# Pairing a minibinder with the sheet edge of an Ignicoccus amidotransferase-type protein

The target was a glutamine amidotransferase type-2 domain-containing protein from Ignicoccus. The site centred on an exposed β-strand, flanked by loops and helical segments.

Target sequence: MCRLLGGLGKPRYLSEFVKIARRDSKGKPNPDGWGYAVIDSRGQLRVFKTLYPIWERPTRLPEGIAFLVHARRAEKLGRSIDHLQPHVCNGVVMAHNGGVALPLEAIKDLNLAFRSSSERLACFLGNLVSRLGTERAVNILSKRIKPTPSANFIALVPSEMKFVVYNHHLGDPYHVIWRKGNVFSSEPLGPDWKPMSSNGEPRWEVLSLR

Starting binder, 72 residues: HKAEKLEVSEKLKELIAKHPHSAYPDIAEVLKGKADGPALEIEILFDVDKEKGIVIVLGRVNDKYYYLIVPQ

Co-folded model of the target and the binder:
Amino acid sequence: MCRLLGGLGKPRYLSEFVKIARRDSKGKPNPDGWGYAVIDSRGQLRVFKTLYPIWERPTRLPEGIAFLVHARRAEKLGRSIDHLQPHVCNGVVMAHNGGVALPLEAIKDLNLAFRSSSERLACFLGNLVSRLGTERAVNILSKRIKPTPSANFIALVPSEMKFVVYNHHLGDPYHVIWRKGNVFSSEPLGPDWKPMSSNGEPRWEVLSLR
Amino acid sequence: HKAEKLEVSEKLKELIAKHPHSAYPDIAEVLKGKADGPALEIEILFDVDKEKGIVIVLGRVNDKYYYLIVPQ
């Protein structure tokens, strides 16, 4: 299971995040690379991915108005830059933790045959956003996907200047997304972090970057 | 660093055409193919210029730099 961090405003809590990426709440490391996305004050997107573990190089993200970080632990698909997150698809930038079952329409595209469920989820959300706008897209997505075991994600929608956080799982506390203000993480990164979905029911926020 | 212009392959044309409403073509697969060995790091910057109707995509794989200009 991978680790997620993201929020509105300039990047923060990175040192704390590196610690949980190195050793999570189950004592597991996430050594199989990491990536980030940042939207700057002009609304422009930067994406970075590397196969080095997040703790082997000093983490420095550019300044911006929204950020997203993903540290990977490979399970089925091996250690490859193709599987590092965030993924960019259909105008959205997403990092997802866990496994998710998607409806048939989201997987009909044969170009996705060797892609992870995380990348397919990003493309599915992006397709919905392009047709319906962010808020309706997330609402529909929540009714169409099933966690296997976790459909947790953070996404940026630069064209709409929106940030999405989505917590949906099967009731395992390991899959709770925690928040402090407008920063969200796979684990509490200090005191006063609160859960989004303790019981696994889908809970989400769609926030404007302004 | 000096960025090299990406040639527009049939695969890249298909990627762009498949998502015509997106200013954010993900060129990571193309960049991976440009590495001299394993692709260990990728960085992509998107500079959307709505007034000119283009997006400039600046890409890096390892220590090599590339760019692509895409009409929106």

The binder's first strand ran antiparallel to target residues Gln44 to Thr50, joined by backbone hydrogen bonds. Its second helix reached target Leu45, Ile81, Asp82, Val88 and Pro158. All structures and binding changes here came from computation, not from experiment. Each candidate was built on the running best, initially the starting binder, and compared with it.

## The middle of the paired strand

The first candidate combined Ile44→Phe and Arg60→Tyr. Binder Ile44 had paired backbone to backbone with target Val47, while Arg60, on the binder's second strand, only grazed target Phe48. For this binder, the pair was predicted to hinder binding severely. No reliable complex emerged. The added aromatic bulk may have been hard to accommodate, but neither mutation could be singled out.

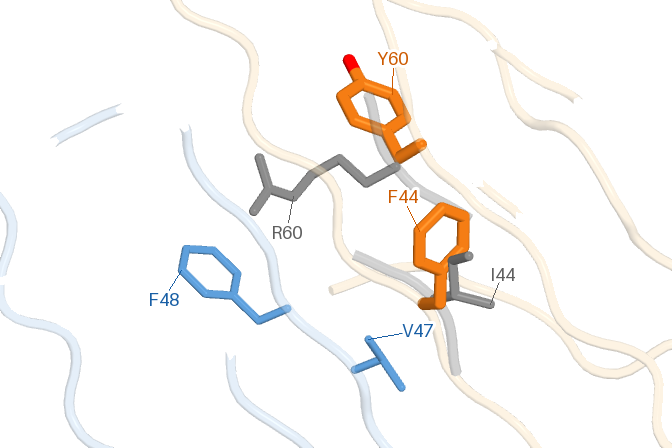
Ile44→Phe and Arg60→Tyr near target Val47 and Phe48, with old side chains gray, new ones orange and target residues blue. Here and below, any dashes link polar atoms that lie close in one sampled model; the text follows the consensus of the predictions, so the two can differ.

Next came Ile44→Ala with Phe46→Leu. Beside Ile44's link to target Val47, binder Phe46 had made both backbone and side-chain contact with target Leu45. The predicted effect was much weaker binding, with no dependable placement on the target. Both side chains shrank, and alanine favors strands less than isoleucine does, so either packing or strand shape could have suffered.

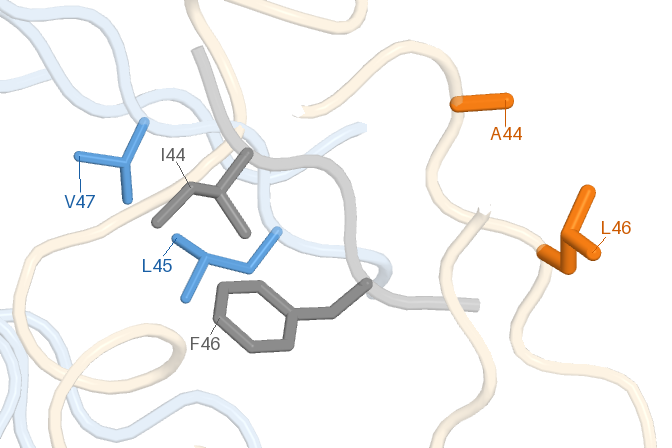
Ile44→Ala and Phe46→Leu, overlaid on the earlier pose beside target Leu45 and Val47.

Ile44→Gln then changed the partner of target Val47 by itself. This candidate was predicted to bind far more loosely, and its position was uncertain. Glutamine can make the same backbone bonds, so those alone did not explain it. A branched, hydrophobic side chain plausibly held the strand in shape, which would fit the phenylalanine and alanine results too.

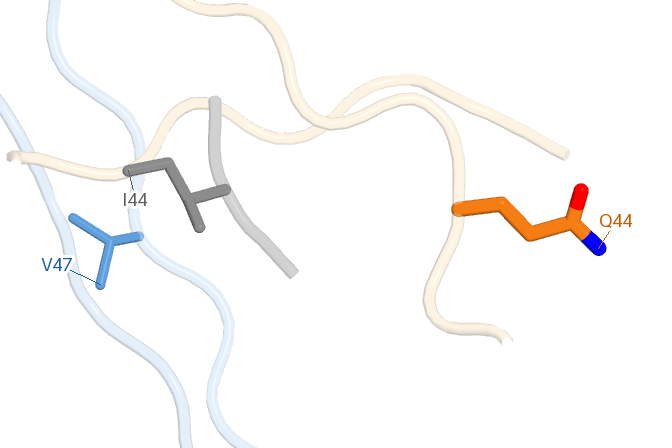
Ile44→Gln, superimposed on the earlier pose opposite target Val47.

## The strand facing target Arg46, Phe48 and Thr50

Glu41→Gly was paired with Glu43→Lys. Binder Glu41 had lain against target Phe48 and Thr50, hydrogen-bonded to Thr50 and formed a salt bridge with Arg57. Binder Glu43 had bridged to target Arg46. Predicted binding was sharply down against the running best, and no convincing pose remained. Glycine removed a side chain and lysine put positive charge near an arginine, so either could have been responsible.

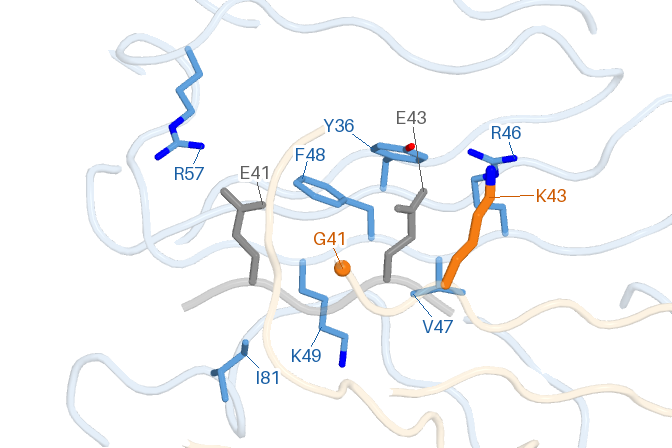
Glu41→Gly and Glu43→Lys, overlaid on the earlier pose near target Arg46, Phe48 and Arg57.

Another candidate joined Glu43→Gln to Ile44→Gln, changing the binder's partners for target Arg46 and Val47. Together they were predicted to hinder binding badly, leaving the docking unresolved. Ile44→Gln had already done as much alone, so this said little about neutralizing Glu43.

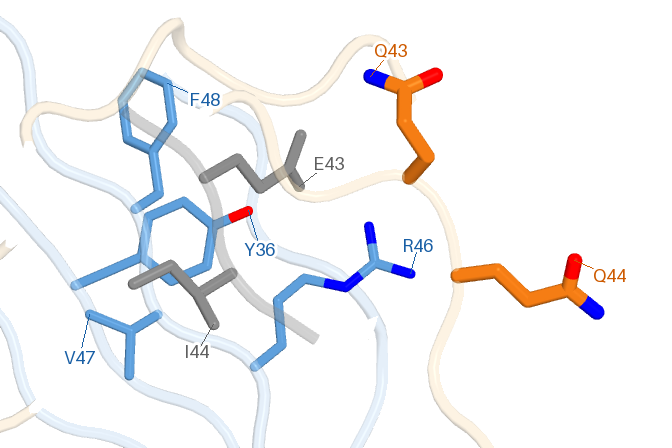
Glu43→Gln and Ile44→Gln, set on the earlier pose by target Arg46, Val47 and Phe48.

Glu41→Met came with Leu45→Gln. Binder Glu41 had engaged target Phe48, Thr50 and Arg57, and binder Leu45 had rested against target Arg46. The expected effect was much weaker binding, without a trustworthy complex. Methionine lacks glutamate's carboxylate, while glutamine offers less hydrophobic surface to an arginine's stem. Their contributions could not be separated.

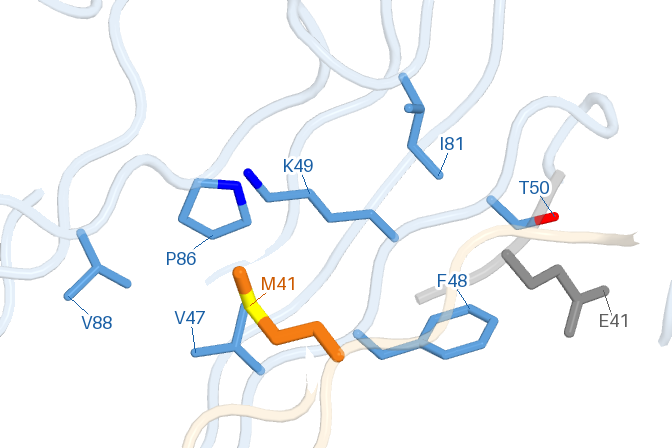
Glu41→Met, overlaid on the earlier pose near target Phe48, Lys49 and Thr50.

Glu43→Tyr alone replaced the binder's salt-bridge partner for target Arg46. The candidate was modelled as binding far more loosely, with no settled pose. Although tyrosine can stack against arginine, the result suggested that this spot preferred a flexible acid to a bulky neutral ring.

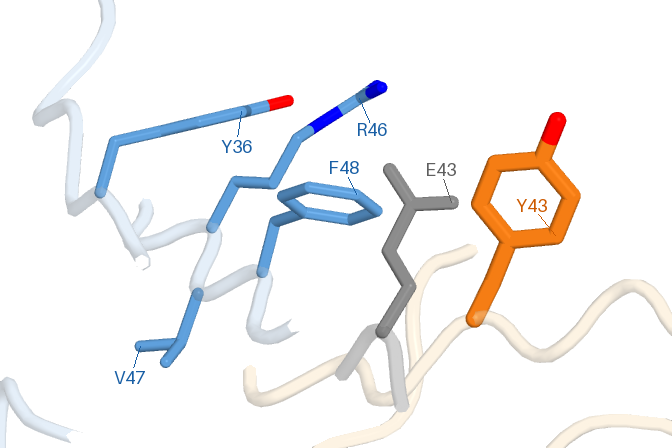
Glu43→Tyr, superimposed on the earlier pose among target Tyr36, Arg46 and Phe48.

Ile42→Thr and Glu43→Asp followed. Binder Ile42 had paired with the backbone of target Lys49 and touched target Ile81, next to Glu43's bridge to Arg46. Computed binding was far down against the running best. The binder shifted: Asp43 still bridged to target Arg46, but Thr42 lost the backbone pairing and only brushed target Val47. Binder His19, Asp26 and Lys32 also lost their packing against target Asn90, Val88 and Ile81, respectively. Keeping the charge was evidently insufficient, and either the shorter acid or the polar threonine may have displaced the strand.

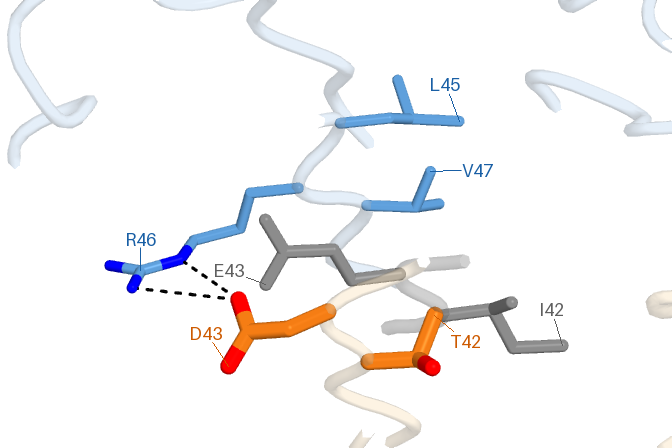
Ile42→Thr and Glu43→Asp, with the old binder laid onto the new pose near target Leu45, Arg46 and Val47.

## The outer positions of the strand

Glu41→Tyr and Val48→Asp altered both ends of the strand. Binder Glu41 had contacted target Phe48, Thr50 and Arg57, while binder Val48 had hydrogen-bonded through its backbone to target Gln44. The pair was predicted to hinder binding heavily, and no credible arrangement was found. Losing the acid at one end or introducing one in place of a hydrophobe at the other could each have mattered.

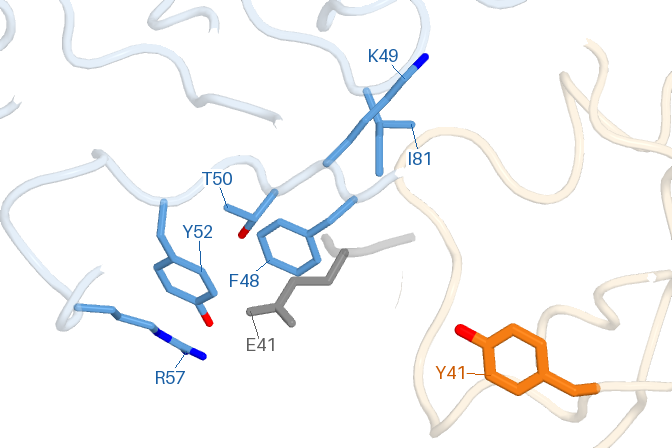
Glu41→Tyr, overlaid on the earlier pose near target Phe48, Thr50, Tyr52 and Arg57.

Val48→Ser changed only the binder residue whose backbone met target Gln44. The computed effect was far weaker binding, with the pose left in doubt. The contacts did not explain this, since serine has the same backbone groups. Valine may have supported the binder's own fold in a way that neither serine nor aspartate could.

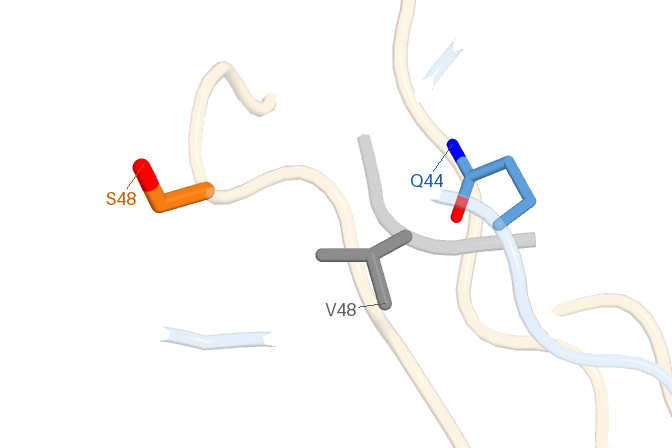
Val48→Ser, set on the earlier pose beside target Gln44.

Glu43→Lys returned alongside Phe46→Lys, replacing the binder's bridge to target Arg46 and the ring that lay on target Leu45. This candidate was predicted to bind much more loosely and had no reliable pose. The lysines may have been repelled by the target's arginines or poorly suited to its leucine, though neither was tested alone.

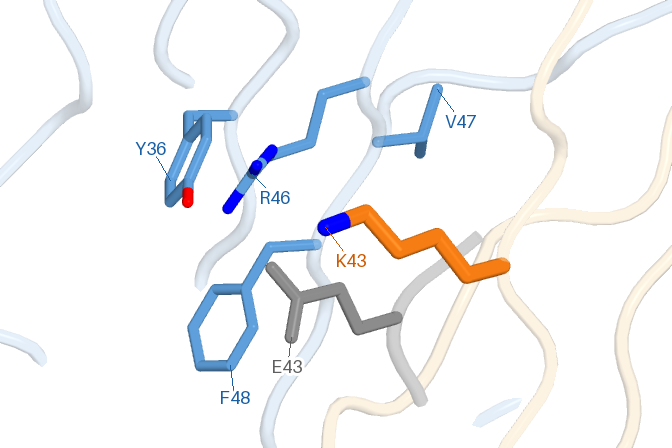
Glu43→Lys, superimposed on the earlier pose near target Tyr36, Arg46 and Phe48.

Phe46→Leu was then made by itself, at the binder position that paired with and leaned on target Leu45. Predicted binding was up against the running best. Leu46 kept the backbone pairing but gave up the side-chain contact. Elsewhere, binder His21 gained contact with target Pro158, and binder Tyr24 moved from Pro158 toward target Val47 and Val88, while binder His19 let go of target Asn90. A smaller hydrophobe perhaps allowed the helix to settle differently. The result also pointed to Ile44→Ala as the likelier problem in their earlier combination. This candidate became the running best.

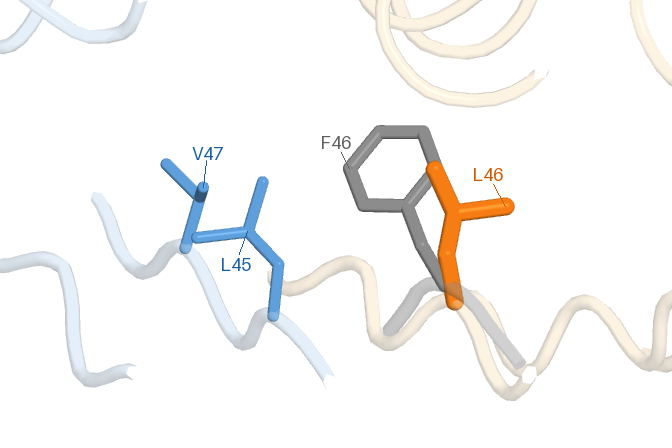
Phe46→Leu beside target Leu45 and Val47.

## The second helix and the paired strand

With Leu46 in place, the next candidate carried Ser22→Thr and Leu46→Glu. Binder Ser22 had touched target Asn90 and hydrogen-bonded to the backbone of target Gly91, while Leu46 had paired with target Leu45. These mutations were predicted to hinder binding greatly, leaving no well-defined complex. Charge at position 46 may have been unwelcome, as with lysine earlier, but threonine's extra methyl could also have crowded the target loop.

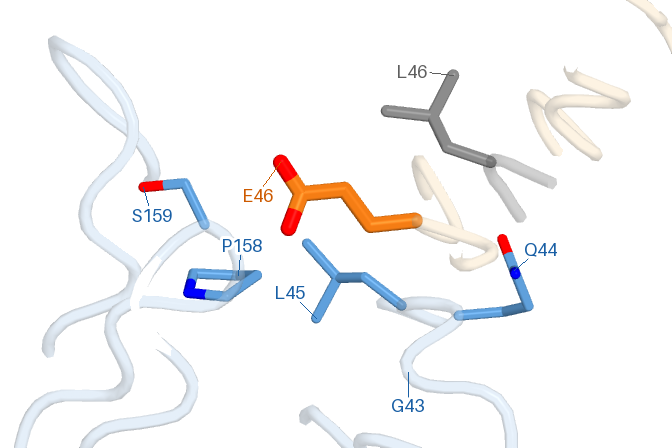
Leu46→Glu, overlaid on the earlier pose near target Gln44, Leu45 and Pro158.

Glu41→Leu was tried on the same background, where binder Glu41 touched target Phe48 and Thr50 and hydrogen-bonded to Thr50, without the Arg57 bridge. The expected effect was much weaker binding, and the binder could not be placed with confidence. Hydrophobic packing apparently could not replace glutamate's polar interactions, consistent with the candidates containing glycine, methionine or tyrosine here.

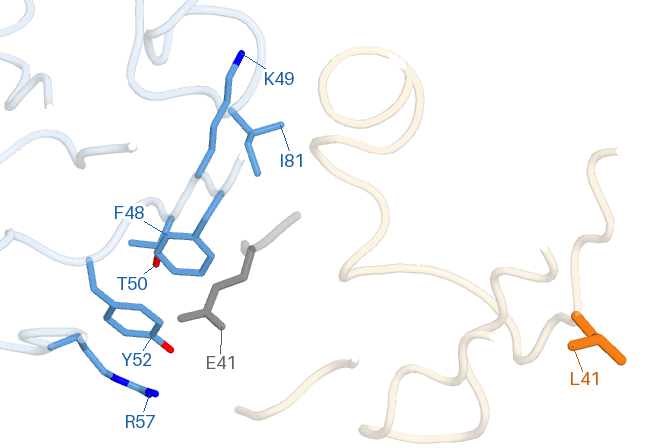
Glu41→Leu, superimposed on the earlier pose near target Phe48, Thr50 and Arg57.

His21→Tyr was combined with Ile42→Met. Binder His21 had rested on target Leu45 and Pro158, and binder Ile42 had paired with target Lys49 and touched Ile81. This candidate was predicted to bind more tightly, and both mutations were kept. Tyr21 retained histidine's contacts, added target Gly91 and Ser159, and hydrogen-bonded to the backbone of target Gly43. Met42 preserved the pairing but lost Ile81.

Binder Leu45 also gained contact with target Gln44, while binder Ser22 and Lys32 lost their packing on target Asn90 and Ile81, and binder Val48 lost its bond to Gln44. Tyrosine's longer reach and hydroxyl offered a plausible explanation for the gain, but neither mutation was isolated.

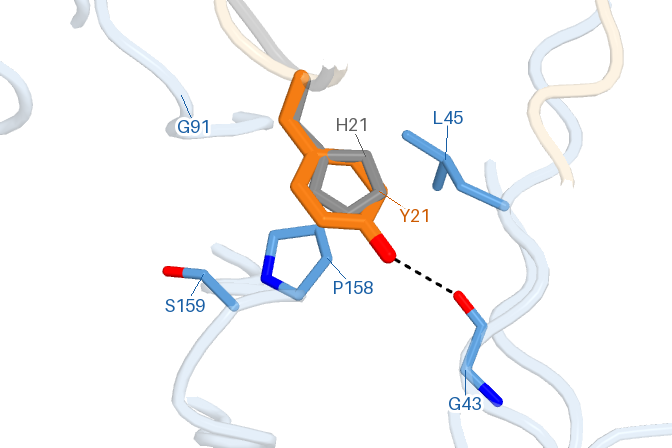
His21→Tyr among target Gly43, Leu45, Gly91, Pro158 and Ser159.

## What the target wants from a binder

The best design overall carried His21→Tyr, Ile42→Met and Phe46→Leu. It had a confidently modelled interface and was predicted to bind far better than the start.

Final binder: HKAEKLEVSEKLKELIAKHPYSAYPDIAEVLKGKADGPALEMEILLDVDKEKGIVIVLGRVNDKYYYLIVPQ

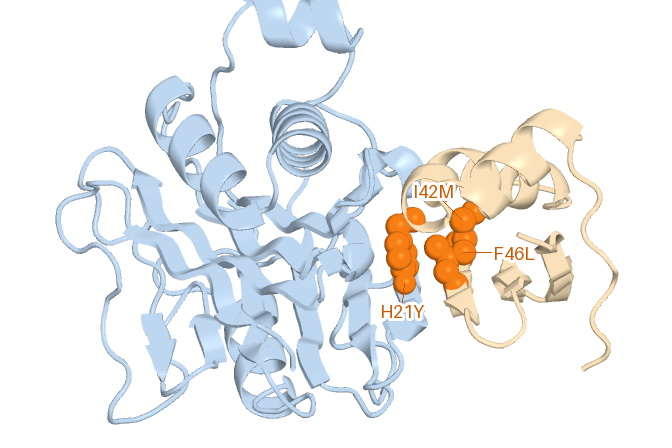
The whole final complex, with the target pale blue, the binder pale orange and the side chains that differ from the start as orange spheres.

The predictions favored an intact strand pairing, with binder residues 40, 42, 44 and 46 bonded to the backbones of target Leu51, Lys49, Val47 and Leu45. Hydrophobic side chains suited this stretch: isoleucine at 44, leucine over phenylalanine at 46, isoleucine or methionine at 42, and valine further along at 48.

Between those positions, the predictions favored glutamate at binder 41, facing target Thr50 and Arg57, and at 43, facing Arg46. Binder Asp47 added a salt bridge to target Arg42, though it was never varied. On the helix, the favored design placed Tyr21 between target Leu45 and Pro158, Ser22 by Gly91, Tyr24 on Val47 and Val88, and Lys32 against Asp82. Binder Glu29 remained close to that same aspartate, a possible repulsion that went untested.

The clearest changes to avoid were replacing either strand glutamate with a bulky neutral residue and making position 44 or 48 polar. Charge at 46 was also suspect, although that evidence came only from paired mutations.